The target was Cupin 2 conserved barrel domain-containing protein, from Actinomycetes.

Target sequence: MDKKSLTAAARQQLKLAASATSGRSSQTLYGGHTHSLRQTLIALTAGQSLAEHETHGEATLQVLTGTLILICGTNEWKGSPGDLLVIPSARHSVKAIDDAVFLLTVAK

Starting nanobody (VHH) binder, numbered sequentially along the chain: QLQLVESGGGLVQAGGSLRLSCTASGSADMMGWFRQGPGKEREFVAVIFVSDGKTYYVDSVKGRFTISRDNAKNTLYLQMNSLKSEDTAVYYCAAQQNYGGPRRYWGKGTRVTVSS

This is the structural model for those sequences.
Amino acid sequence: MDKKSLTAAARQQLKLAASATSGRSSQTLYGGHTHSLRQTLIALTAGQSLAEHETHGEATLQVLTGTLILICGTNEWKGSPGDLLVIPSARHSVKAIDDAVFLLTVAK
Amino acid sequence: QLQLVESGGGLVQAGGSLRLSCTASGSADMMGWFRQGPGKEREFVAVIFVSDGKTYYVDSVKGRFTISRDNAKNTLYLQMNSLKSEDTAVYYCAAQQNYGGPRRYWGKGTRVTVSS
Repeated sequence: MDKKSLTAAARQQLKLAASATSGRSSQTLYGGHTHSLRQTLIALTAGQSLAEHETHGEATLQVLTGTLILICGTNEWKGSPGDLLVIPSARHSVKAIDDAVFLLTVAK
Repeated sequence: QLQLVESGGGLVQAGGSLRLSCTASGSADMMGWFRQGPGKEREFVAVIFVSDGKTYYVDSVKGRFTISRDNAKNTLYLQMNSLKSEDTAVYYCAAQQNYGGPRRYWGKGTRVTVSS
């Protein structure tokens, strides 16, 4: 059985993001090129952004720590810890208001 | 090392207005206001991203507070209108610098008390 603590992984990803020049870090927790499901843990230090990206499948964003904004076109959704945001299939980006960690799930 | 100096806090009656100022000793990638009320965790109030000028507010202050920045003076403002007793808090100026690795800086805070 393969078990991971999201709480522990989130703390580690924030440490990595804080020491990275980009202020960002990520870790694929499940998936890869041969899998239909991919779950990636992403940490952003406050003020950092993920550039616009488009998914071709269903995607969700679970906020684990911090506050972030999900942006699609002119629409914006604030996410706080415990929130689940359903990502539209259009281009989207993420901005961190404070140090934030979220779990991105994509199914193709 | 970025230095942040807040001013403008004070006592005001409900429905009144205050304008907070925060002077920064240098540039930042994001600046904002956070607050901590009695017995509460620090929460974001308003932020501005320097590169595109976009602003974001916590829902409870939307339409009442306006964040702005004077680029020439490296000064951040928070115009607080229609103040309510729940806005009572210490307000902190914050800045994020990302060049050379991410760093967050905080001012010492300025107290806002809203009386009914």

All structures and binding effects described here are model predictions, not experimental findings.

## Round 1: V47I

The binder's V47, which rested against target I97, was mutated to isoleucine. The change was predicted to destabilize the complex, so the starting design remained the current lead. The variant could not be placed reliably on the target, possibly because there was no room for an extra methyl group.

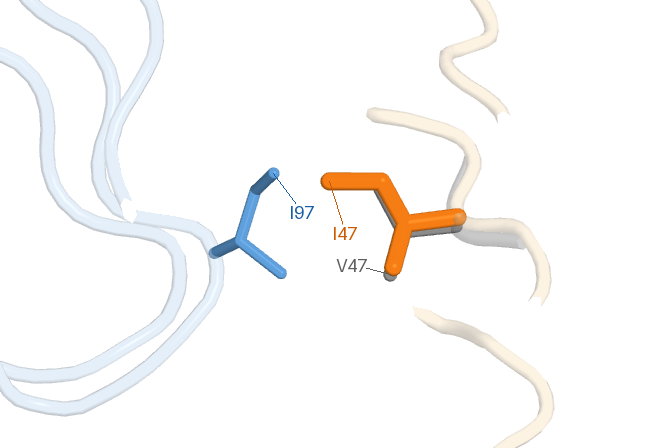
V47I near target I97, with the old side chain in gray, the new one in orange and the target in blue. In every panel, a dashed line is a polar contact in that particular model; only those that persist from model to model count as bonds in the text.

## Round 2: Y56R

Binder Y56 lay against target I69, E76, K95 and I97 and hydrogen-bonded to E76. Its mutation to arginine underperformed in silico and was dropped. No dependable binding mode emerged. Arginine could in principle pair with E76, but probably could not cover the two isoleucines as an aromatic ring did.

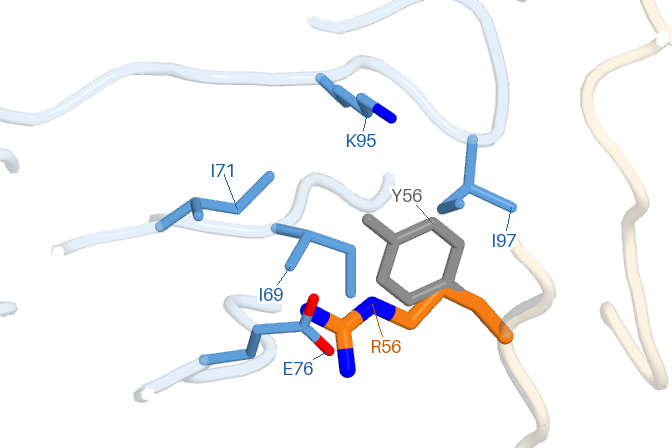
Y56R overlaid on the earlier pose, with target I69, E76, K95 and I97.

## Round 3: N98S

N98S shortened a binder side chain that both touched target Q48 and hydrogen-bonded to it. The mutation was predicted to be neutral and was not adopted. Serine kept a hydrogen bond to Q48 but lost the packing, suggesting that the extra bulk of asparagine had contributed little.

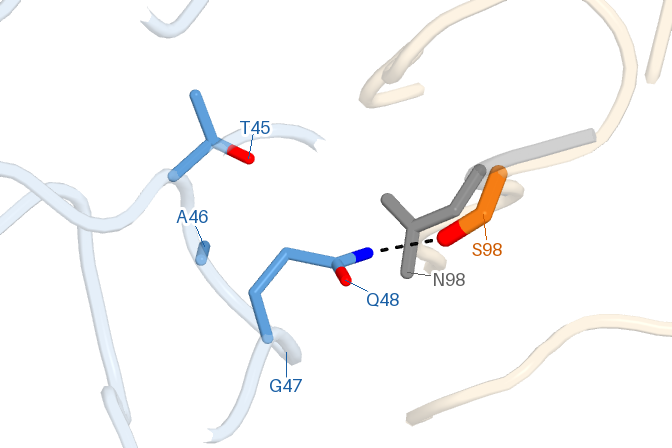
N98S beside target G47 and Q48.

## Round 4: Y56W

Tryptophan replaced binder Y56, which spanned target I69, K95 and I97 and hydrogen-bonded to E76. Predicted affinity decreased, and tyrosine stayed. The variant's placement was uncertain. Aromatic character alone appeared insufficient, perhaps because tryptophan is larger and lacks the hydroxyl that reached E76.

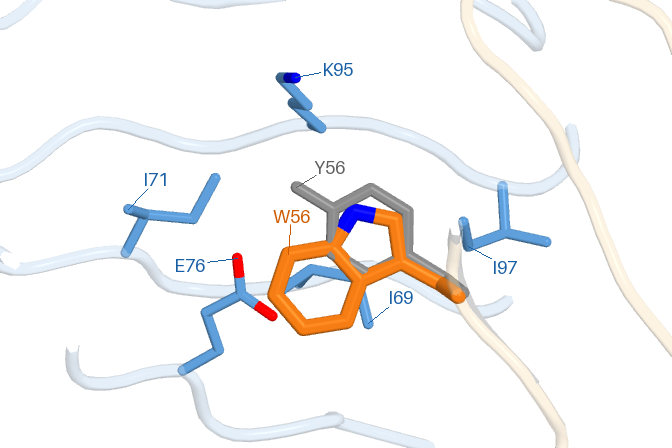
Y56W superimposed on the earlier pose, among target I69, E76, K95 and I97.

## Round 5: F49R

The binder's F49 contacted target G47, K95 and I97. With arginine in its place, the design was inferior by the score and was set aside. The new contacts could not be assigned, but a positive charge would plausibly be unwelcome between K95 and the nonpolar I97.

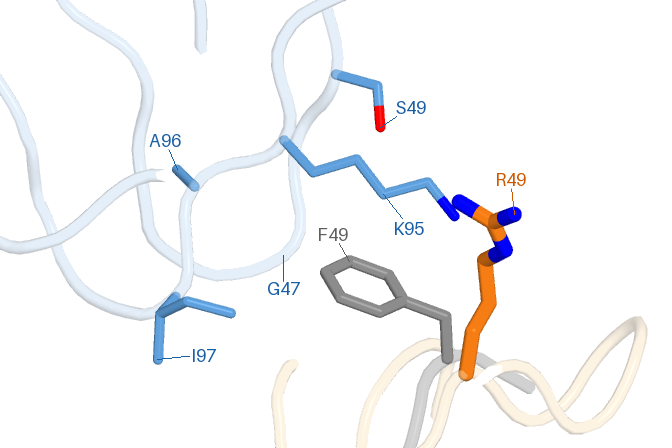
F49R laid onto the earlier pose, near target G47, K95 and I97.

## Round 6: N98L

N98L exchanged the binder asparagine that touched and hydrogen-bonded to target Q48 for a nonpolar residue of similar size. Predicted affinity increased greatly, and the variant became the current lead.

Leucine gave up the hydrogen bond and packed against both G47 and Q48. Elsewhere, binder R104 gained a salt bridge to target D98. Glycine leaves its backbone accessible, and covering that surface may have been worth more than a hydrogen bond for which water competes. The new salt bridge may also have contributed.

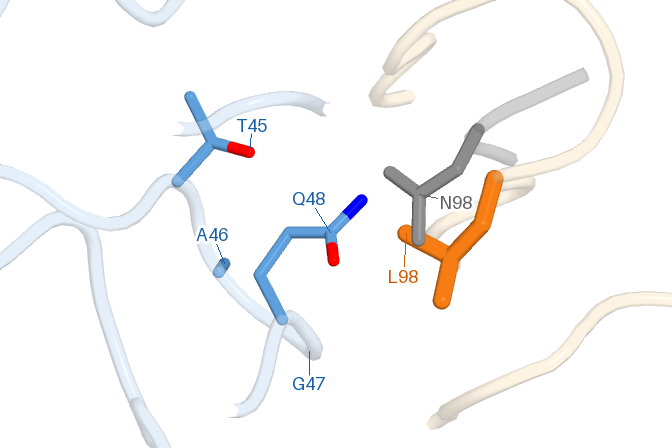
N98L beside target G47 and Q48.

## Round 7: K54R

In the current lead, binder K54 formed a salt bridge with target E76. Mutation to arginine was predicted to be strongly deleterious, so lysine was retained. The variant had no well-defined binding mode. Because the charge was unchanged, the shape of arginine's broader tip may have mattered, although the contacts did not explain so large a loss.

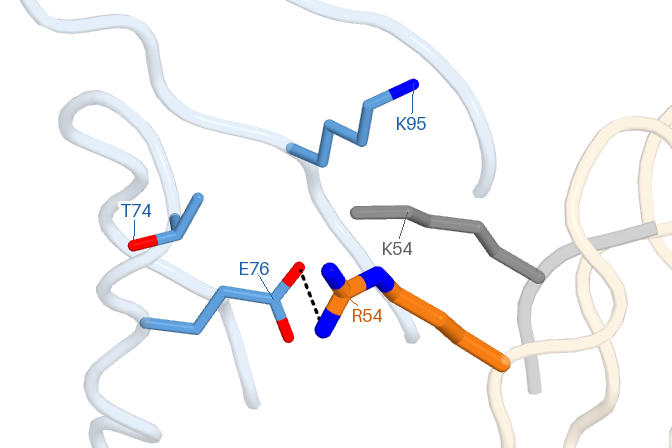
K54R with target T74, E76 and K95.

## Round 8: Y56T

Y56T removed the binder ring that now sat against target I69, E76 and I97, along with its hydrogen bond to E76. The variant underperformed badly in silico and was discarded. Its position on the target was unresolved. Threonine has a hydroxyl too, but probably held it too close to the backbone to reach E76.

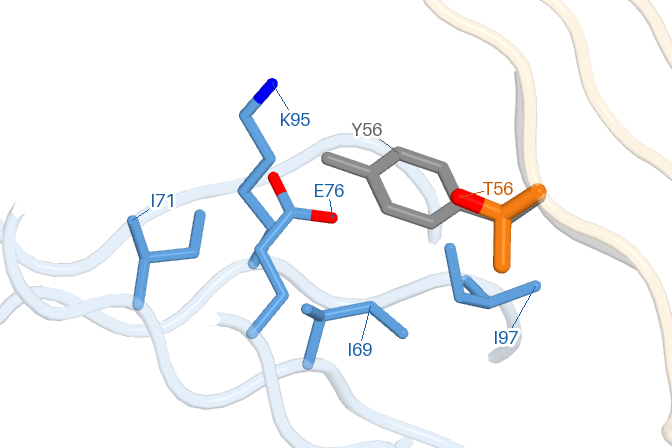
Y56T overlaid on the earlier pose, with target I69, E76 and I97.

## Round 9: F49D

Aspartate was substituted for binder F49, the ring touching target G47, K95 and I97. This was predicted to destabilize the complex severely, and the current lead stood. No trustworthy arrangement was found. Since both a positive and a negative residue had fared poorly here, loss of nonpolar packing was a likelier cause than the sign of the charge.

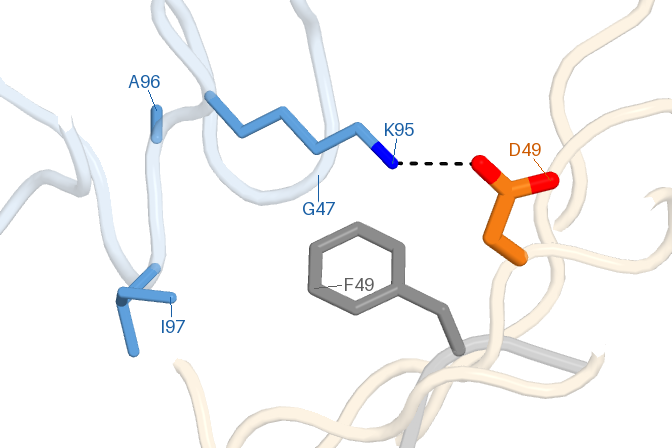
F49D near target G47, K95 and I97.

## Round 10: Y56W

Y56W was tested again, now alongside N98L, replacing the binder tyrosine that contacted target I69 and I97 and hydrogen-bonded to E76. The variant was far inferior by the score and was not kept. Once more it could not be positioned with confidence, so leucine at binder position 98 apparently did not compensate for losing the tyrosine.

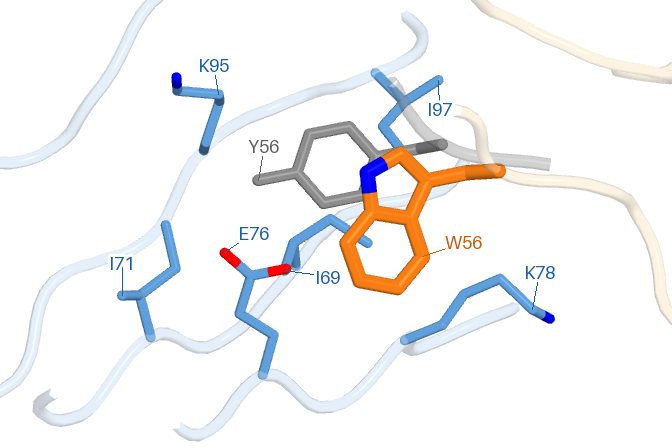
Y56W among target I69, E76, K78 and I97.

## Round 11: Y99S

Binder Y99, which made no persistent contact with the target, was mutated to serine. The mutation was predicted to be beneficial and joined N98L in the current lead. Serine made no lasting contact either, so direct interactions did not explain the gain. A smaller residue may have let the loop carrying L98 settle more easily.

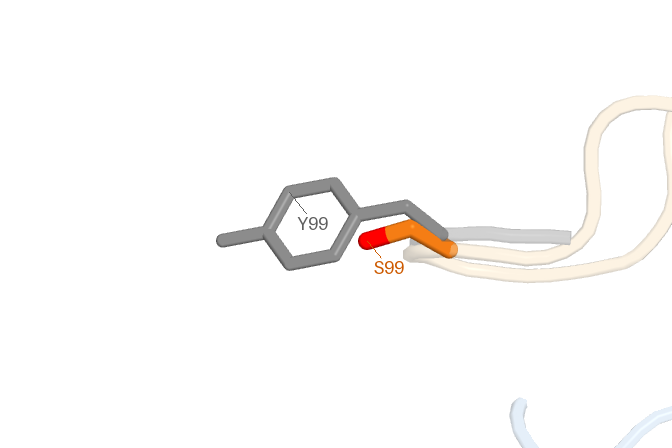
Y99S, with no target residue close enough to be drawn.

## Round 12: Q96A

The binder's Q96 leaned on target A46 and hydrogen-bonded to its backbone. Trimming it to alanine was predicted to stabilize the complex, and Q96A was carried forward with N98L and Y99S.

Alanine only grazed A46, but contacts shifted elsewhere. Binder R104 now packed against A46 and gained a salt bridge to target D99, while binder F44 picked up contact with target K78. A backbone hydrogen bond between binder G101 and target T21 was lost. Removing glutamine may have made room for R104, a trade that apparently outweighed the lost hydrogen bonds.

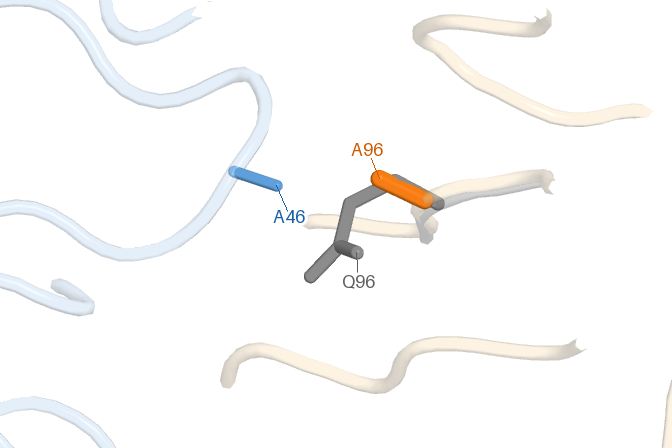
Q96A next to target A46.

## Round 13: M30N

M30N put a short amide in place of the binder methionine lying across target A46, G47 and I97. Predicted affinity decreased sharply, and methionine was kept. The model gave no reliable geometry for the variant. These three target residues offer no polar side chains, so asparagine probably lost packing and gained little in return.

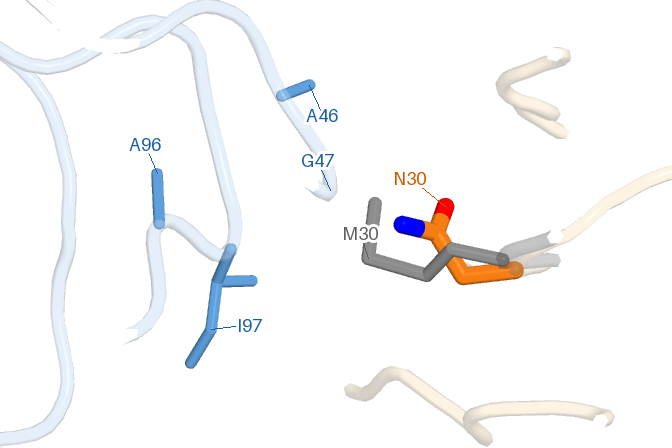
M30N with target A46, G47 and I97.

## Round 14: A96V

Binder A96, in only marginal contact with target A46, was enlarged to valine. The variant was about level with the current lead by the score, and alanine remained. Valine packed more fully against A46 without evident benefit, suggesting that this position accepted small nonpolar residues but gained little from the contact itself.

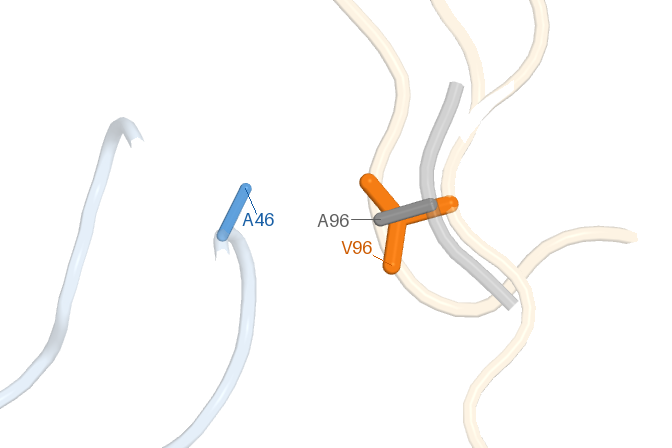
A96V next to target A46.

## Round 15: Y56E

Glutamate took the place of binder Y56, which covered target I69 and I97 and hydrogen-bonded to E76. The mutation was predicted to be highly deleterious and was rejected. No clear binding mode remained. A carboxylate would be expected to repel E76 and to make a poor partner for the isoleucines.

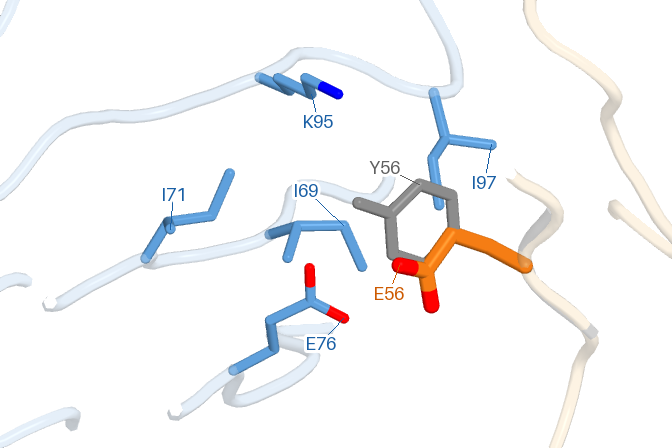
Y56E superimposed on the earlier pose, with target I69, E76 and I97.

## Round 16: Y56N

Y56N replaced the same binder tyrosine, the partner of target I69, E76 and I97, with a small neutral amide. The variant underperformed by a wide margin in silico, leaving the current lead unchanged. Its contacts could not be established. Asparagine can donate hydrogen bonds, but presumably lacked both the reach and the flat packing surface of tyrosine.

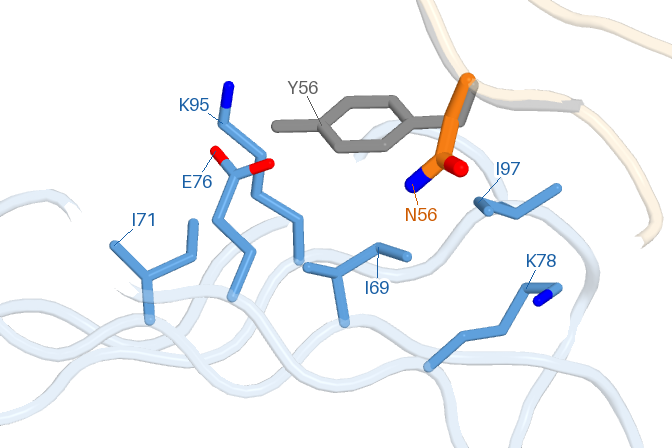
Y56N laid onto the earlier pose, with target I69, E76 and I97.

## Round 17: L98D

Binder L98, nestled against target G47 and Q48, was mutated to aspartate. Predicted affinity decreased steeply, so leucine stayed. Aspartate formed a hydrogen bond to Q48 but lost the packing. Asparagine, serine and aspartate had each made such a bond without matching leucine, which pointed to nonpolar coverage as the more valuable interaction.

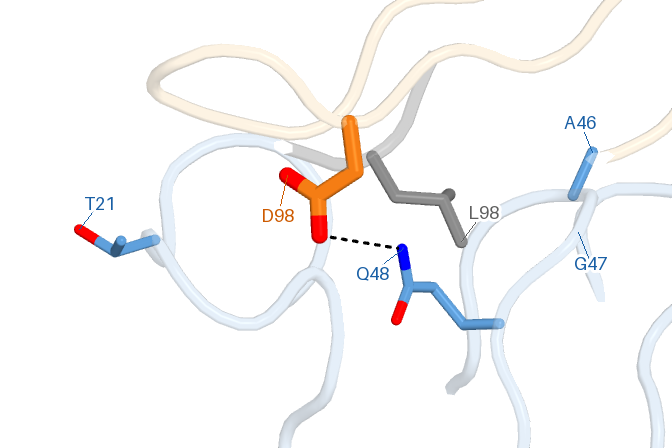
L98D near target T21, A46, G47 and Q48.

## Round 18: R104H

The binder's R104 touched target A46 and formed salt bridges with target D98 and D99. Mutation to histidine was predicted to be neutral, and arginine was retained.

Histidine lost both salt bridges but packed against target T45 and A46 and hydrogen-bonded to the A46 backbone. The backbone bond between binder G101 and target T21 also returned. These gains seemed to offset the losses, implying that the salt bridges were replaceable.

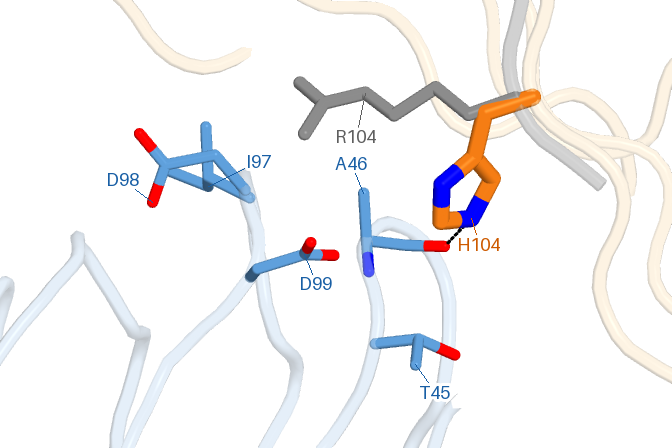
R104H with target T45, A46, D98 and D99.

## Round 19: V47M

V47M lengthened the binder side chain that abutted target I97. It was predicted to destabilize the complex greatly and was not adopted. The variant could not be placed with any certainty. As isoleucine had also been unfavorable, the space beside I97 probably suited a residue no larger than valine.

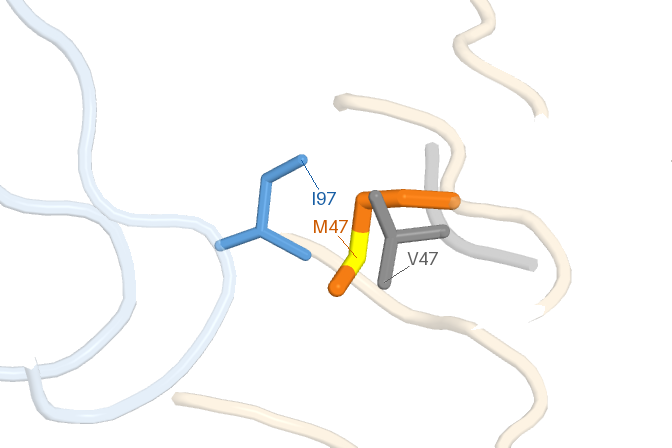
V47M near target I97.

## The final design and the target's preferences

The best design carried Q96A, N98L and Y99S. It far outperformed the starting nanobody in silico, and its interface was predicted with confidence.

Final sequence: QLQLVESGGGLVQAGGSLRLSCTASGSADMMGWFRQGPGKEREFVAVIFVSDGKTYYVDSVKGRFTISRDNAKNTLYLQMNSLKSEDTAVYYCAAAQLSGGPRRYWGKGTRVTVSS

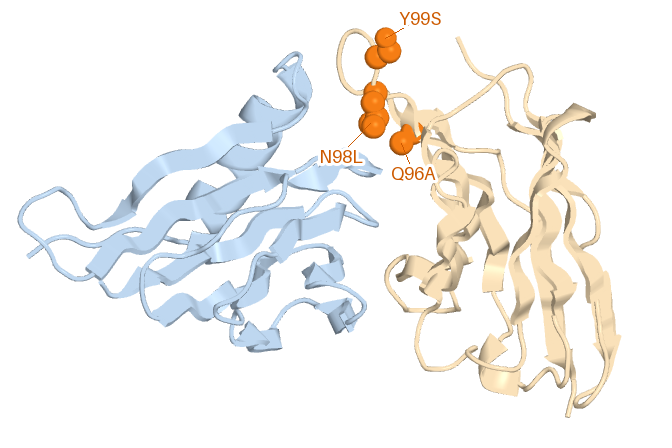
The final complex, with the target in pale blue, the binder in pale orange and the side chains changed by Q96A, N98L and Y99S as orange spheres.

The predictions favored nonpolar coverage of the target around I97 and the stretch from A46 to Q48. On the binder, this meant methionine at position 30, a compact valine at 47, phenylalanine at 49 and leucine at 98. Tyrosine at 56, combining a ring against the isoleucines with a hydroxyl for target E76, was preferred to every replacement tried. Small residues suited binder positions 96 and 99.

Salt bridges surrounded this core, joining binder D52, K54 and D59 to target K95, E76 and K78, respectively. Of these, only position 54 was varied, and it favored lysine over arginine. Binder position 104 accepted either arginine or histidine.

The predictions argued against replacing binder Y56, enlarging V47, placing a charge at 49 or putting short polar residues at 30 or 98. At 98 in particular, they favored packing over a hydrogen bond.